# Antibody changes against a Bacillales DJ-1/PfpI family protein

The target is a DJ-1/PfpI family protein from Bacillales, possibly a single domain of it.

Target sequence: MSMKKTGVILFPLFSEYELTVALSILKQGNHPIATIGITSDMIRGESDLKCVADCTIYDADIESLDSILIPGCMGGGDLFSSKQEERAHFIR

Starting antibody Fv, with heavy and light chains each numbered sequentially: VH: QVQLVQSGAEVKKPGASVKVSCKASGYTYRLVFSNWVRQATGQGLEWMGGMNLNSGATGYAQKFQGRVTMTTNTAISTAYMELSSLRSEDTAVYYCVRLNFLVRSSSSNKFSAPWGQGTLVTVSS VL: QSVLTQPPSASGTPGQRVTISCSGSSSNIGLYPVSWYQQLPGTAPKLLIYSANRRPSGVPDRFSGSKSGTSASLAIGGLQSEDEADYYCAAIIFGSIATMVFGGGTRLTVL

Folding the sequences together gives this model.
Amino acid sequence: MSMKKTGVILFPLFSEYELTVALSILKQGNHPIATIGITSDMIRGESDLKCVADCTIYDADIESLDSILIPGCMGGGDLFSSKQEERAHFIR
Amino acid sequence: QVQLVQSGAEVKKPGASVKVSCKASGYTYRLVFSNWVRQATGQGLEWMGGMNLNSGATGYAQKFQGRVTMTTNTAISTAYMELSSLRSEDTAVYYCVRLNFLVRSSSSNKFSAPWGQGTLVTVSS
Amino acid sequence: QSVLTQPPSASGTPGQRVTISCSGSSSNIGLYPVSWYQQLPGTAPKLLIYSANRRPSGVPDRFSGSKSGTSASLAIGGLQSEDEADYYCAAIIFGSIATMVFGGGTRLTVL
């Protein structure tokens, strides 16, 4: 029986800072992770870090997960109001 | 199968507010985004805003910022959209739409995007 | 003006194959998944295609989608009279929420 994982949602222009801090905390707590991309393509964070996820949001193995982490972003002022940075969300 | 049922049609005067409800039923998804989209007669679809139902985060289209509020009552699986300071140009059918991801099942329906039946809001003097 | 550009109309005869284009940019279709919605007259839109080329259960396999660069395409093979509807593409912009960015819609007429 393997430990369930934290699913980490990767999307274009995600905050690498928020992600890497969260990953360090999860690693220190021995929490395994799975990366879940919104596509199967390479995903580039807001500071140009290139990532390839383990699977996509459309085919992830939900039964292997006990929690979900969505990194924040400085996202989309021209798509919705230019509110402050979006913070990372941990969803159990 | 997720189903969305919206509140009934409304007739409002300019300057009033309207609050449309959208009740969901069916399968549970682990990651859910609730969106509101309107359509004036003979026109296309216009995104108004949305919410991540898991985190409570919201975002609104620039055009509606300051006039729209989107909320939820999780106990009754209901999302709400309130639009204030109504004008005749706000006459439209208002739809709720969910983008549902990460289902607890082996079904082929890993993603679901149900729409409510629509709520006609008429703004006239 | 819609962010994604679709032809305002399309037509075909029963049995033909029809395609509907959806043109966007590197900030939407180029980065994010595309979905297609069918709106029959007097009804709410219905999901037809997601993730550029996947069909939900219950959608006939004569409907197909593709994406290349900053453009997406919906194809309808074996056209039938019941396919007469409005068709919308959308890019789903993921962040703290999932923003839907729509095309202007294409009215398909079956002659």

All structures and binding changes described here come from computational prediction, with nothing measured experimentally.

## Step 1: light I92L and T99P

These two CDR-L3 changes come out ahead of the starting design in the prediction and become the current lead. Light Thr99 only grazes target Phe80, whereas proline rests against both Leu79 and Phe80. Light Ile97 and Val101 join this hydrophobic patch, though light Tyr32 loses target Ile38. Light residue 92 makes no lasting contact either way. Better coverage of the patch plausibly helps, but neither change is tested alone.

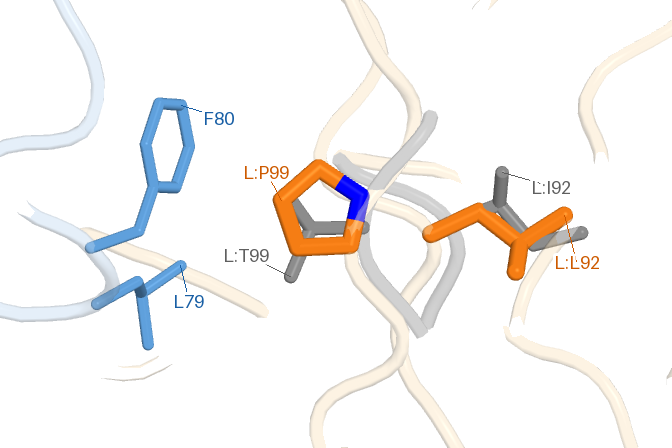
Light T99P and I92L with target Leu79 and Phe80; close-ups show old side chains in gray, new ones in orange and target residues in blue. In every panel, a dashed line is a polar contact in that particular model; the discussion ignores those that don't recur across predictions.

## Step 2: light Y32L and P99D

This pair brings a large predicted loss against the current lead. It removes the CDR-L1 ring lying on target Pro12 and puts a charge where proline meets target Leu79 and Phe80. Either could be costly, but no reliable binding arrangement emerges to show the new contacts.

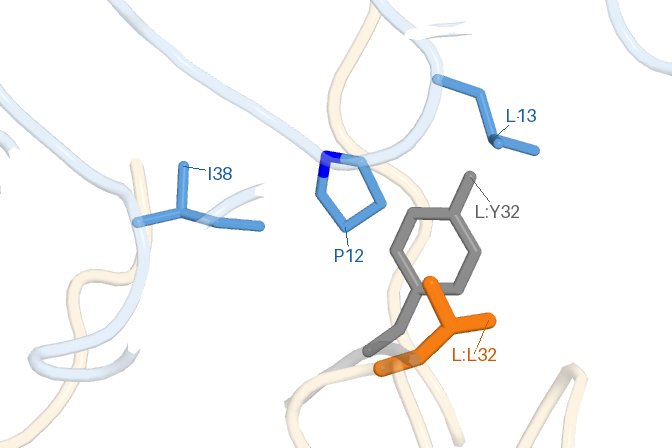
Light Y32L laid onto the earlier design's pose, with target Pro12, Leu13 and Ile38.

## Step 3: heavy S34E and V103S

Together these changes are expected to enhance affinity, and both enter the current lead. Heavy residue 34, in CDR-H1, has no stable target contact before or after. Heavy residue 103, in CDR-H3, merely brushes target Ile62 as valine or serine. The contacts do not explain the gain.

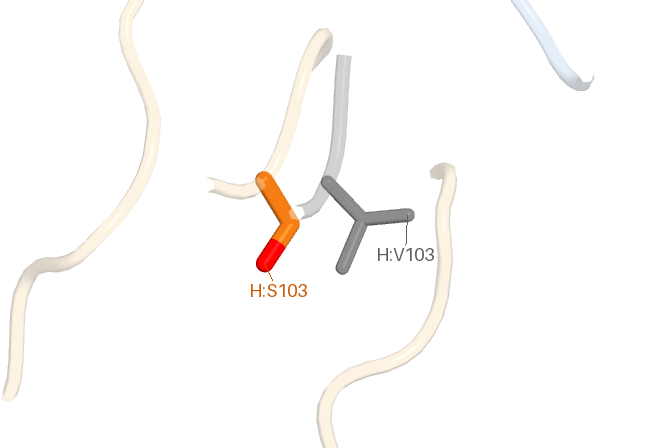
Heavy V103S, with no target residue close enough to draw.

## Step 4: heavy N54W, light R54Y and V101G

The combination underperforms badly in silico and is dropped. The antibody binds in a different orientation, with heavy residue 54 in CDR-H2 trading target Ile91 for Phe90. Light residue 54 in CDR-L2 loses target Tyr58, and light Gly101 has no side chain to reach Leu79. With so much rearranged, no single change can be blamed.

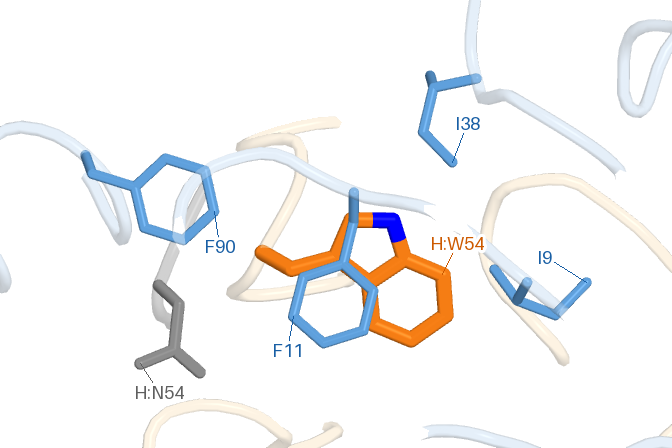
Heavy N54W with the old binder laid onto the new pose, beside target Ile9, Phe11, Ile38 and Phe90.

## Step 5: heavy S103V and light L31Y

Restoring valine and adding tyrosine is expected to hurt, so the current lead stays. Heavy residue 103 still skims target Ile62, and light residue 31 in CDR-L1 still sits against Pro12. The larger side chains find no new partners, but the contacts leave the loss unexplained.

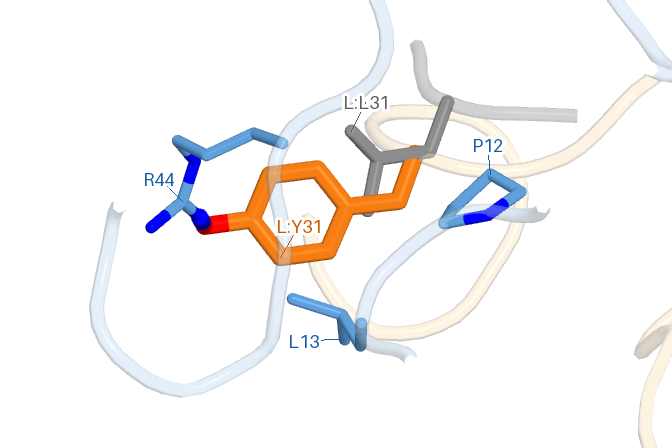
Light L31Y with target Pro12, Leu13 and Arg44.

## Step 6: heavy S55I and light Y32F

The prediction is essentially unchanged, and neither change is kept. In CDR-H2, isoleucine retains serine's contact with target His89 and adds Ile91. Light Phe32 holds target Pro12 but loses Ile38, which the tyrosine again reaches in the current lead. The hydroxyl may be dispensable, or the two effects may cancel.

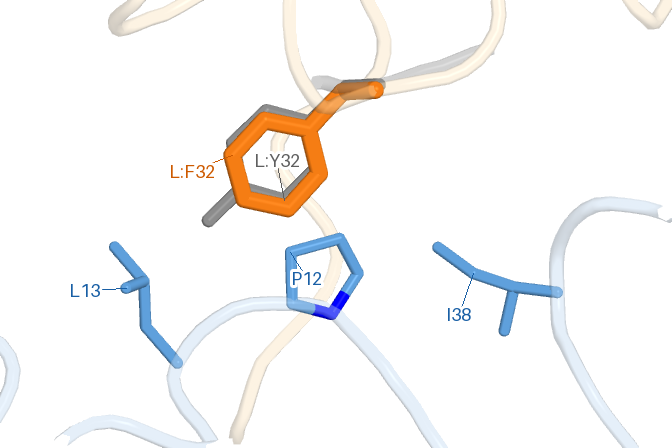
Light Y32F with target Pro12, Leu13 and Ile38.

## Step 7: light G95M and V101S

These CDR-L3 changes finish level with the current lead in silico and are set aside. Light Gly95 lies at the fringe of target Phe11 and Ile70, while methionine extends to Cys73 and Phe80. Light Ser101 gives up target Leu79, and heavy Arg30 loses its hydrogen bond to the target's Leu65 backbone. The new packing may only offset those losses.

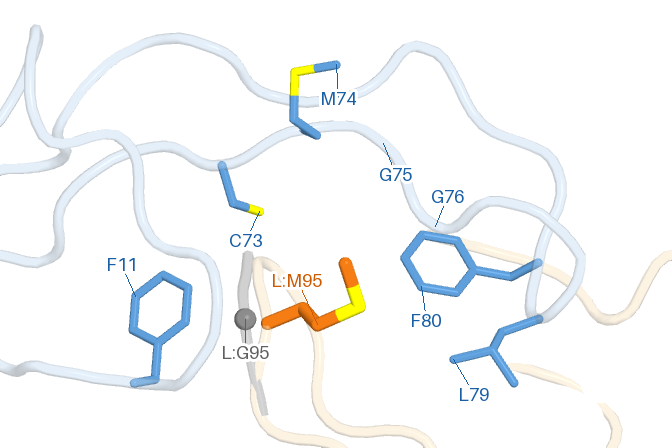
Light G95M with nearby target residues, including Phe11, Cys73, Leu79 and Phe80.

## Step 8: light Y32I and F94V

Replacing both rings is expected to reduce affinity, and the pair is discarded. Light Phe94 in CDR-L3 spans target Ile9, Phe11, Ile38 and Ile57, whereas valine reaches only Ile38. Light Ile32 keeps target Pro12 but loses Ile38. The antibody shifts, and light Ile93 meets target Phe80 as heavy Trp47 leaves it. Smaller branched side chains probably cover this hydrophobic surface less well.

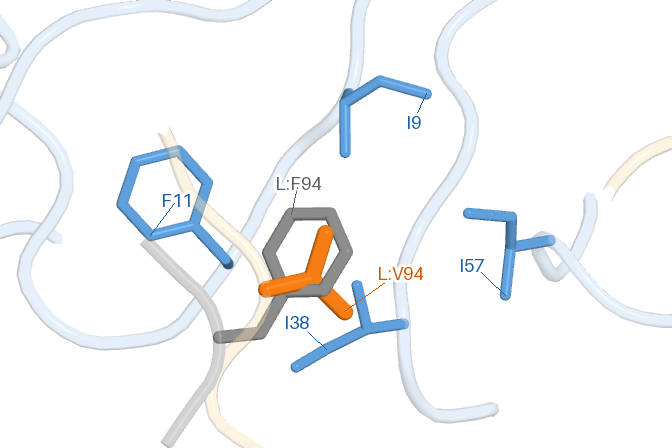
Light F94V with target Ile9, Phe11, Ile38 and Ile57.

## Step 9: heavy S55I and S103P, light V101G

This set comes out far behind in the prediction and is not retained. The outgoing residues contact target His89, Ile62 (faintly) and Leu79, respectively, but the variant has no dependable modelled complex. Since heavy S55I appears in the neutral step 6, suspicion falls more on proline constraining CDR-H3 or glycine loosening CDR-L3.

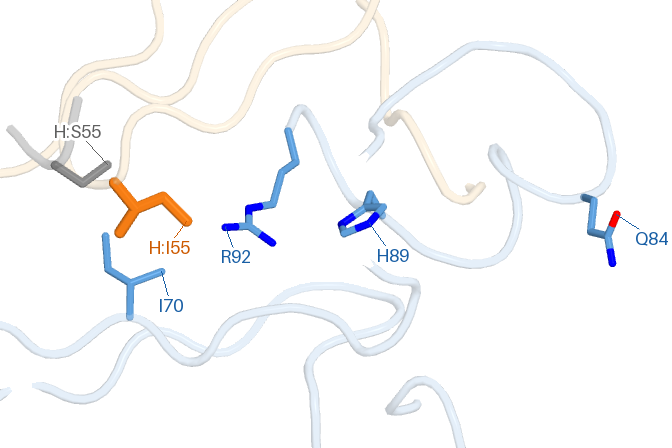
Heavy S55I with target Ile70, Gln84, His89 and Arg92.

## Step 10: heavy F101R, light Y32M and S51G

A steep predicted loss follows these changes, leaving the current lead in place. Heavy Phe101 in CDR-H3 lies against target Ile57 and Tyr58, while arginine keeps only Ile57. In CDR-L2, glycine reduces serine's packing on Tyr58 to a graze. Light Met32 retains target Pro12 without Ile38. Uncovering Tyr58 while bringing a charge near Ile57 plausibly contributes.

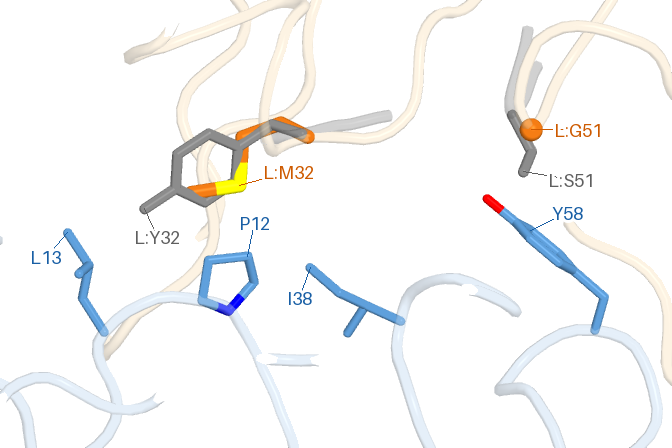
Light Y32M and S51G with target Pro12, Leu13, Ile38 and Tyr58.

## Step 11: heavy S55L and G59A

These CDR-H2 changes are expected to make little difference and are not adopted. Leucine adds target Ile91 to the His89 contact, and alanine firms up glycine's faint touch on Phe80. Heavy Gln62 packs against target Ser81, heavy Gln65 hydrogen-bonds to it, and the light Ser96 backbone bonds to target Gln84. The wider footprint earns no clear predicted benefit.

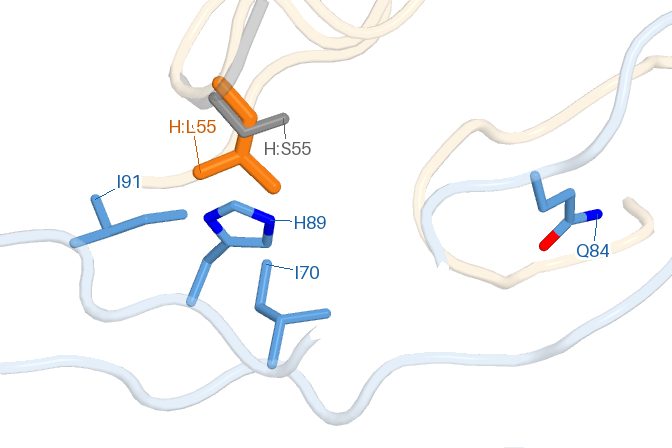
Heavy S55L with target Ile70, Gln84, His89 and Ile91.

## Step 12: light G95F and P99W

With these two CDR-L3 aromatics, the design underperforms in silico, and the current lead stands. Phenylalanine reaches target Phe11, Leu13, Cys73 and Gly76, where glycine made little contact. Tryptophan covers the same Leu79 and Phe80 as proline. The contacts show no obvious fault, though the loop may need proline's rigidity or struggle to fit both rings.

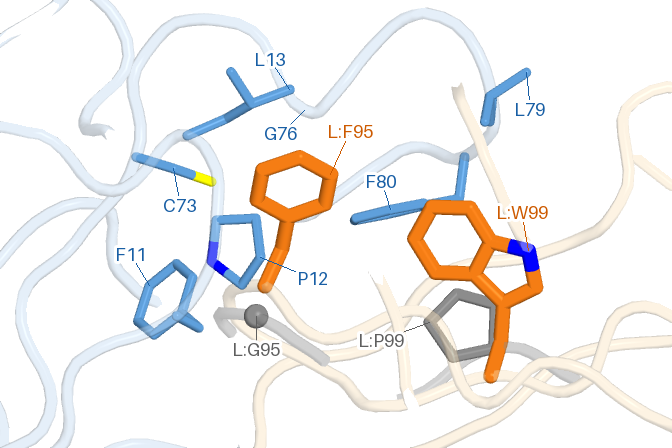
Light G95F and P99W with target residues including Phe11, Cys73, Leu79 and Phe80.

## Step 13: heavy F101S and K110L

This CDR-H3 pair is expected to reduce affinity sharply and goes no further. In the current lead, both original residues contact target Tyr58, and heavy Phe101 also covers Ile57. The variant yields no trustworthy arrangement. Together with step 10, this suggests that the phenylalanine matters, although it is never changed alone.

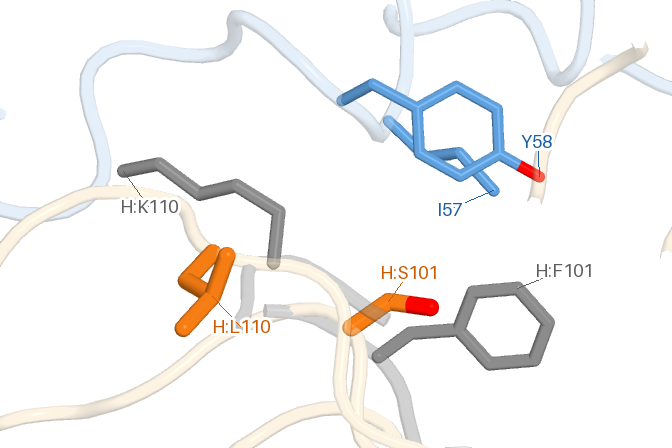
Heavy F101S and K110L with target Ile57 and Tyr58.

## Step 14: heavy L102I and light G95R

The result is a predicted draw, so neither change carries forward. In CDR-H3, isoleucine keeps target Ile57 and Ile68 but loses Ile62. Light Arg95 goes beyond glycine's slight contacts, packing against target Cys73 and hydrogen-bonding to the backbone of Pro12, Leu13 and Met74. Heavy Arg104 also bonds to the target's Arg92 backbone, and light Ser96 meets Glu86. The cost of removing water from arginine may offset these additions.

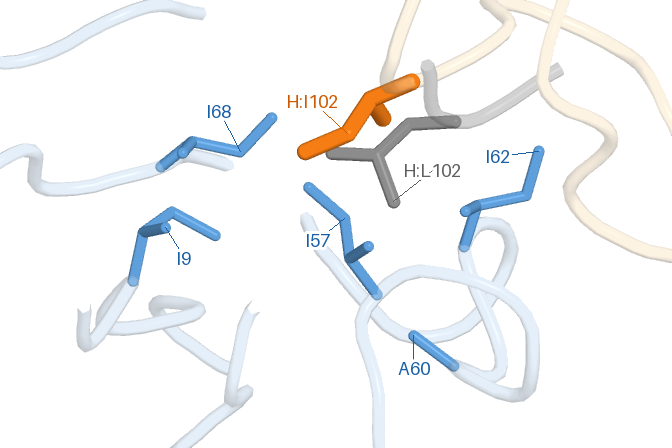
Heavy L102I with target Ile9, Ile57, Ala60, Ile62 and Ile68.

## Step 15: heavy S103T, light R54L and I97D

The trio comes out behind in the prediction and is dropped. Heavy Thr103 grazes target Ile62 as serine does, and light Leu54 loses Tyr58. Light Asp97 exchanges isoleucine's packing on target Phe80 for a hydrogen bond to the Gly77 backbone. The antibody shifts, and heavy Trp47 also leaves Phe80. Exposing that ring may be the main cost.

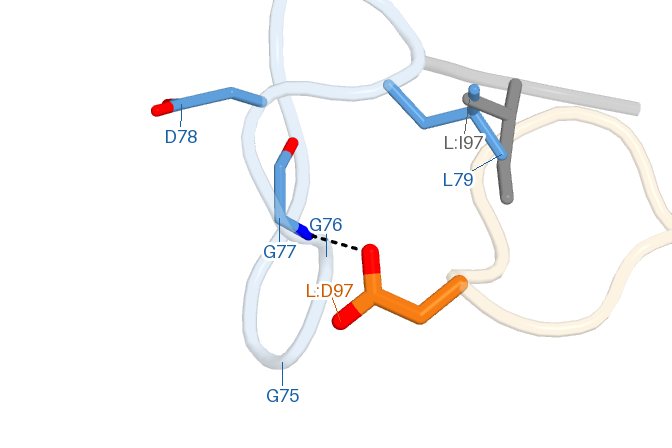
Light I97D with the old binder laid onto the new pose, beside target Gly75 through Leu79.

## Step 16: heavy F111W, light L31G and R54S

These changes outperform the current lead in silico, and all are kept. Heavy Trp111 in CDR-H3 maintains the target Tyr58 contact with a broader ring. Light Gly31 only skims target Pro12, Ile38 and Thr39, where leucine packed on Pro12, and light Ser54 releases Tyr58.

Heavy Arg30 and Arg104 gain hydrogen bonds to the backbone of target Ile62 and Arg92, respectively, and heavy Ser106 bonds to Glu63. Heavy Leu102 loses target Ile57 and Ile62, and heavy Lys110 leaves Tyr58. The gain may reflect this resettling, with no single change isolated.

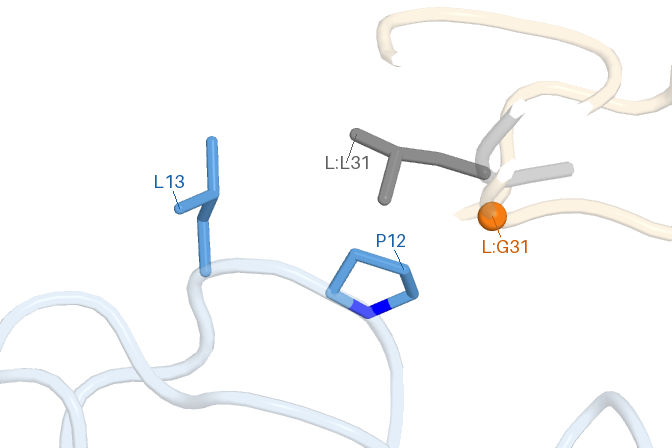
Light L31G with target Pro12 and Leu13.

## The resulting design

The step 16 design is the best overall, far ahead of the start in the prediction and with a confidently modelled interface. It carries heavy S34E, V103S and F111W, plus light L31G, R54S, I92L and T99P.

Final sequence: VH: QVQLVQSGAEVKKPGASVKVSCKASGYTYRLVFENWVRQATGQGLEWMGGMNLNSGATGYAQKFQGRVTMTTNTAISTAYMELSSLRSEDTAVYYCVRLNFLSRSSSSNKWSAPWGQGTLVTVSS VL: QSVLTQPPSASGTPGQRVTISCSGSSSNIGGYPVSWYQQLPGTAPKLLIYSANSRPSGVPDRFSGSKSGTSASLAIGGLQSEDEADYYCAALIFGSIAPMVFGGGTRLTVL

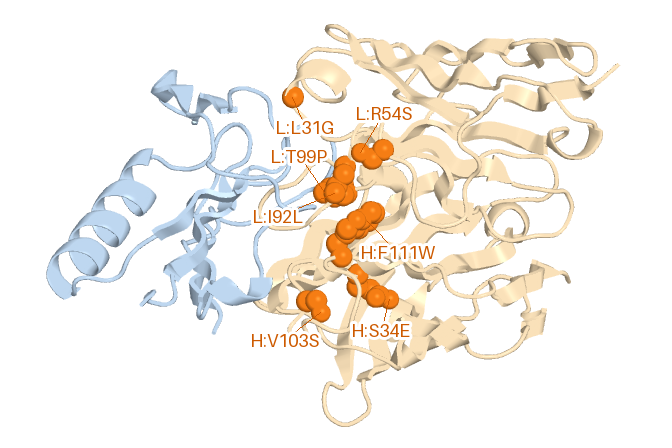
The final complex, with the target in pale blue, the binder in pale orange and side chains that differ from the start as orange spheres.

## What the predictions favor

The predictions favor aromatic cover for the target's hydrophobic surface. Heavy Phe101, heavy Trp111 and light Tyr50 surround target Tyr58. Light Phe94 spans target Ile9, Phe11, Ile38 and Ile57, while light Tyr32 covers Pro12 and Ile38. Target Leu79 and Phe80 suit nonpolar partners: light Ile93, Ile97, Pro99 and Val101, with heavy Trp47.

Polar contacts complete the modelled interface. Heavy Arg30, Arg104 and Lys110 hydrogen-bond to the target backbone, heavy Ser106 bonds to target Glu63, and light Lys67 forms a salt bridge with target Asp41. Serine at heavy 103 and glycine at light 31 accompany predicted gains, while light 54 apparently need not touch the target.

Because every step combines changes, the warnings are inferences. The predictions argue against removing the rings at heavy 101, light 32 or light 94, placing aspartate at light 97 or 99, or using glycine at light 101. Larger side chains at heavy 55 and light 95 add contacts without a predicted gain in any combination tried.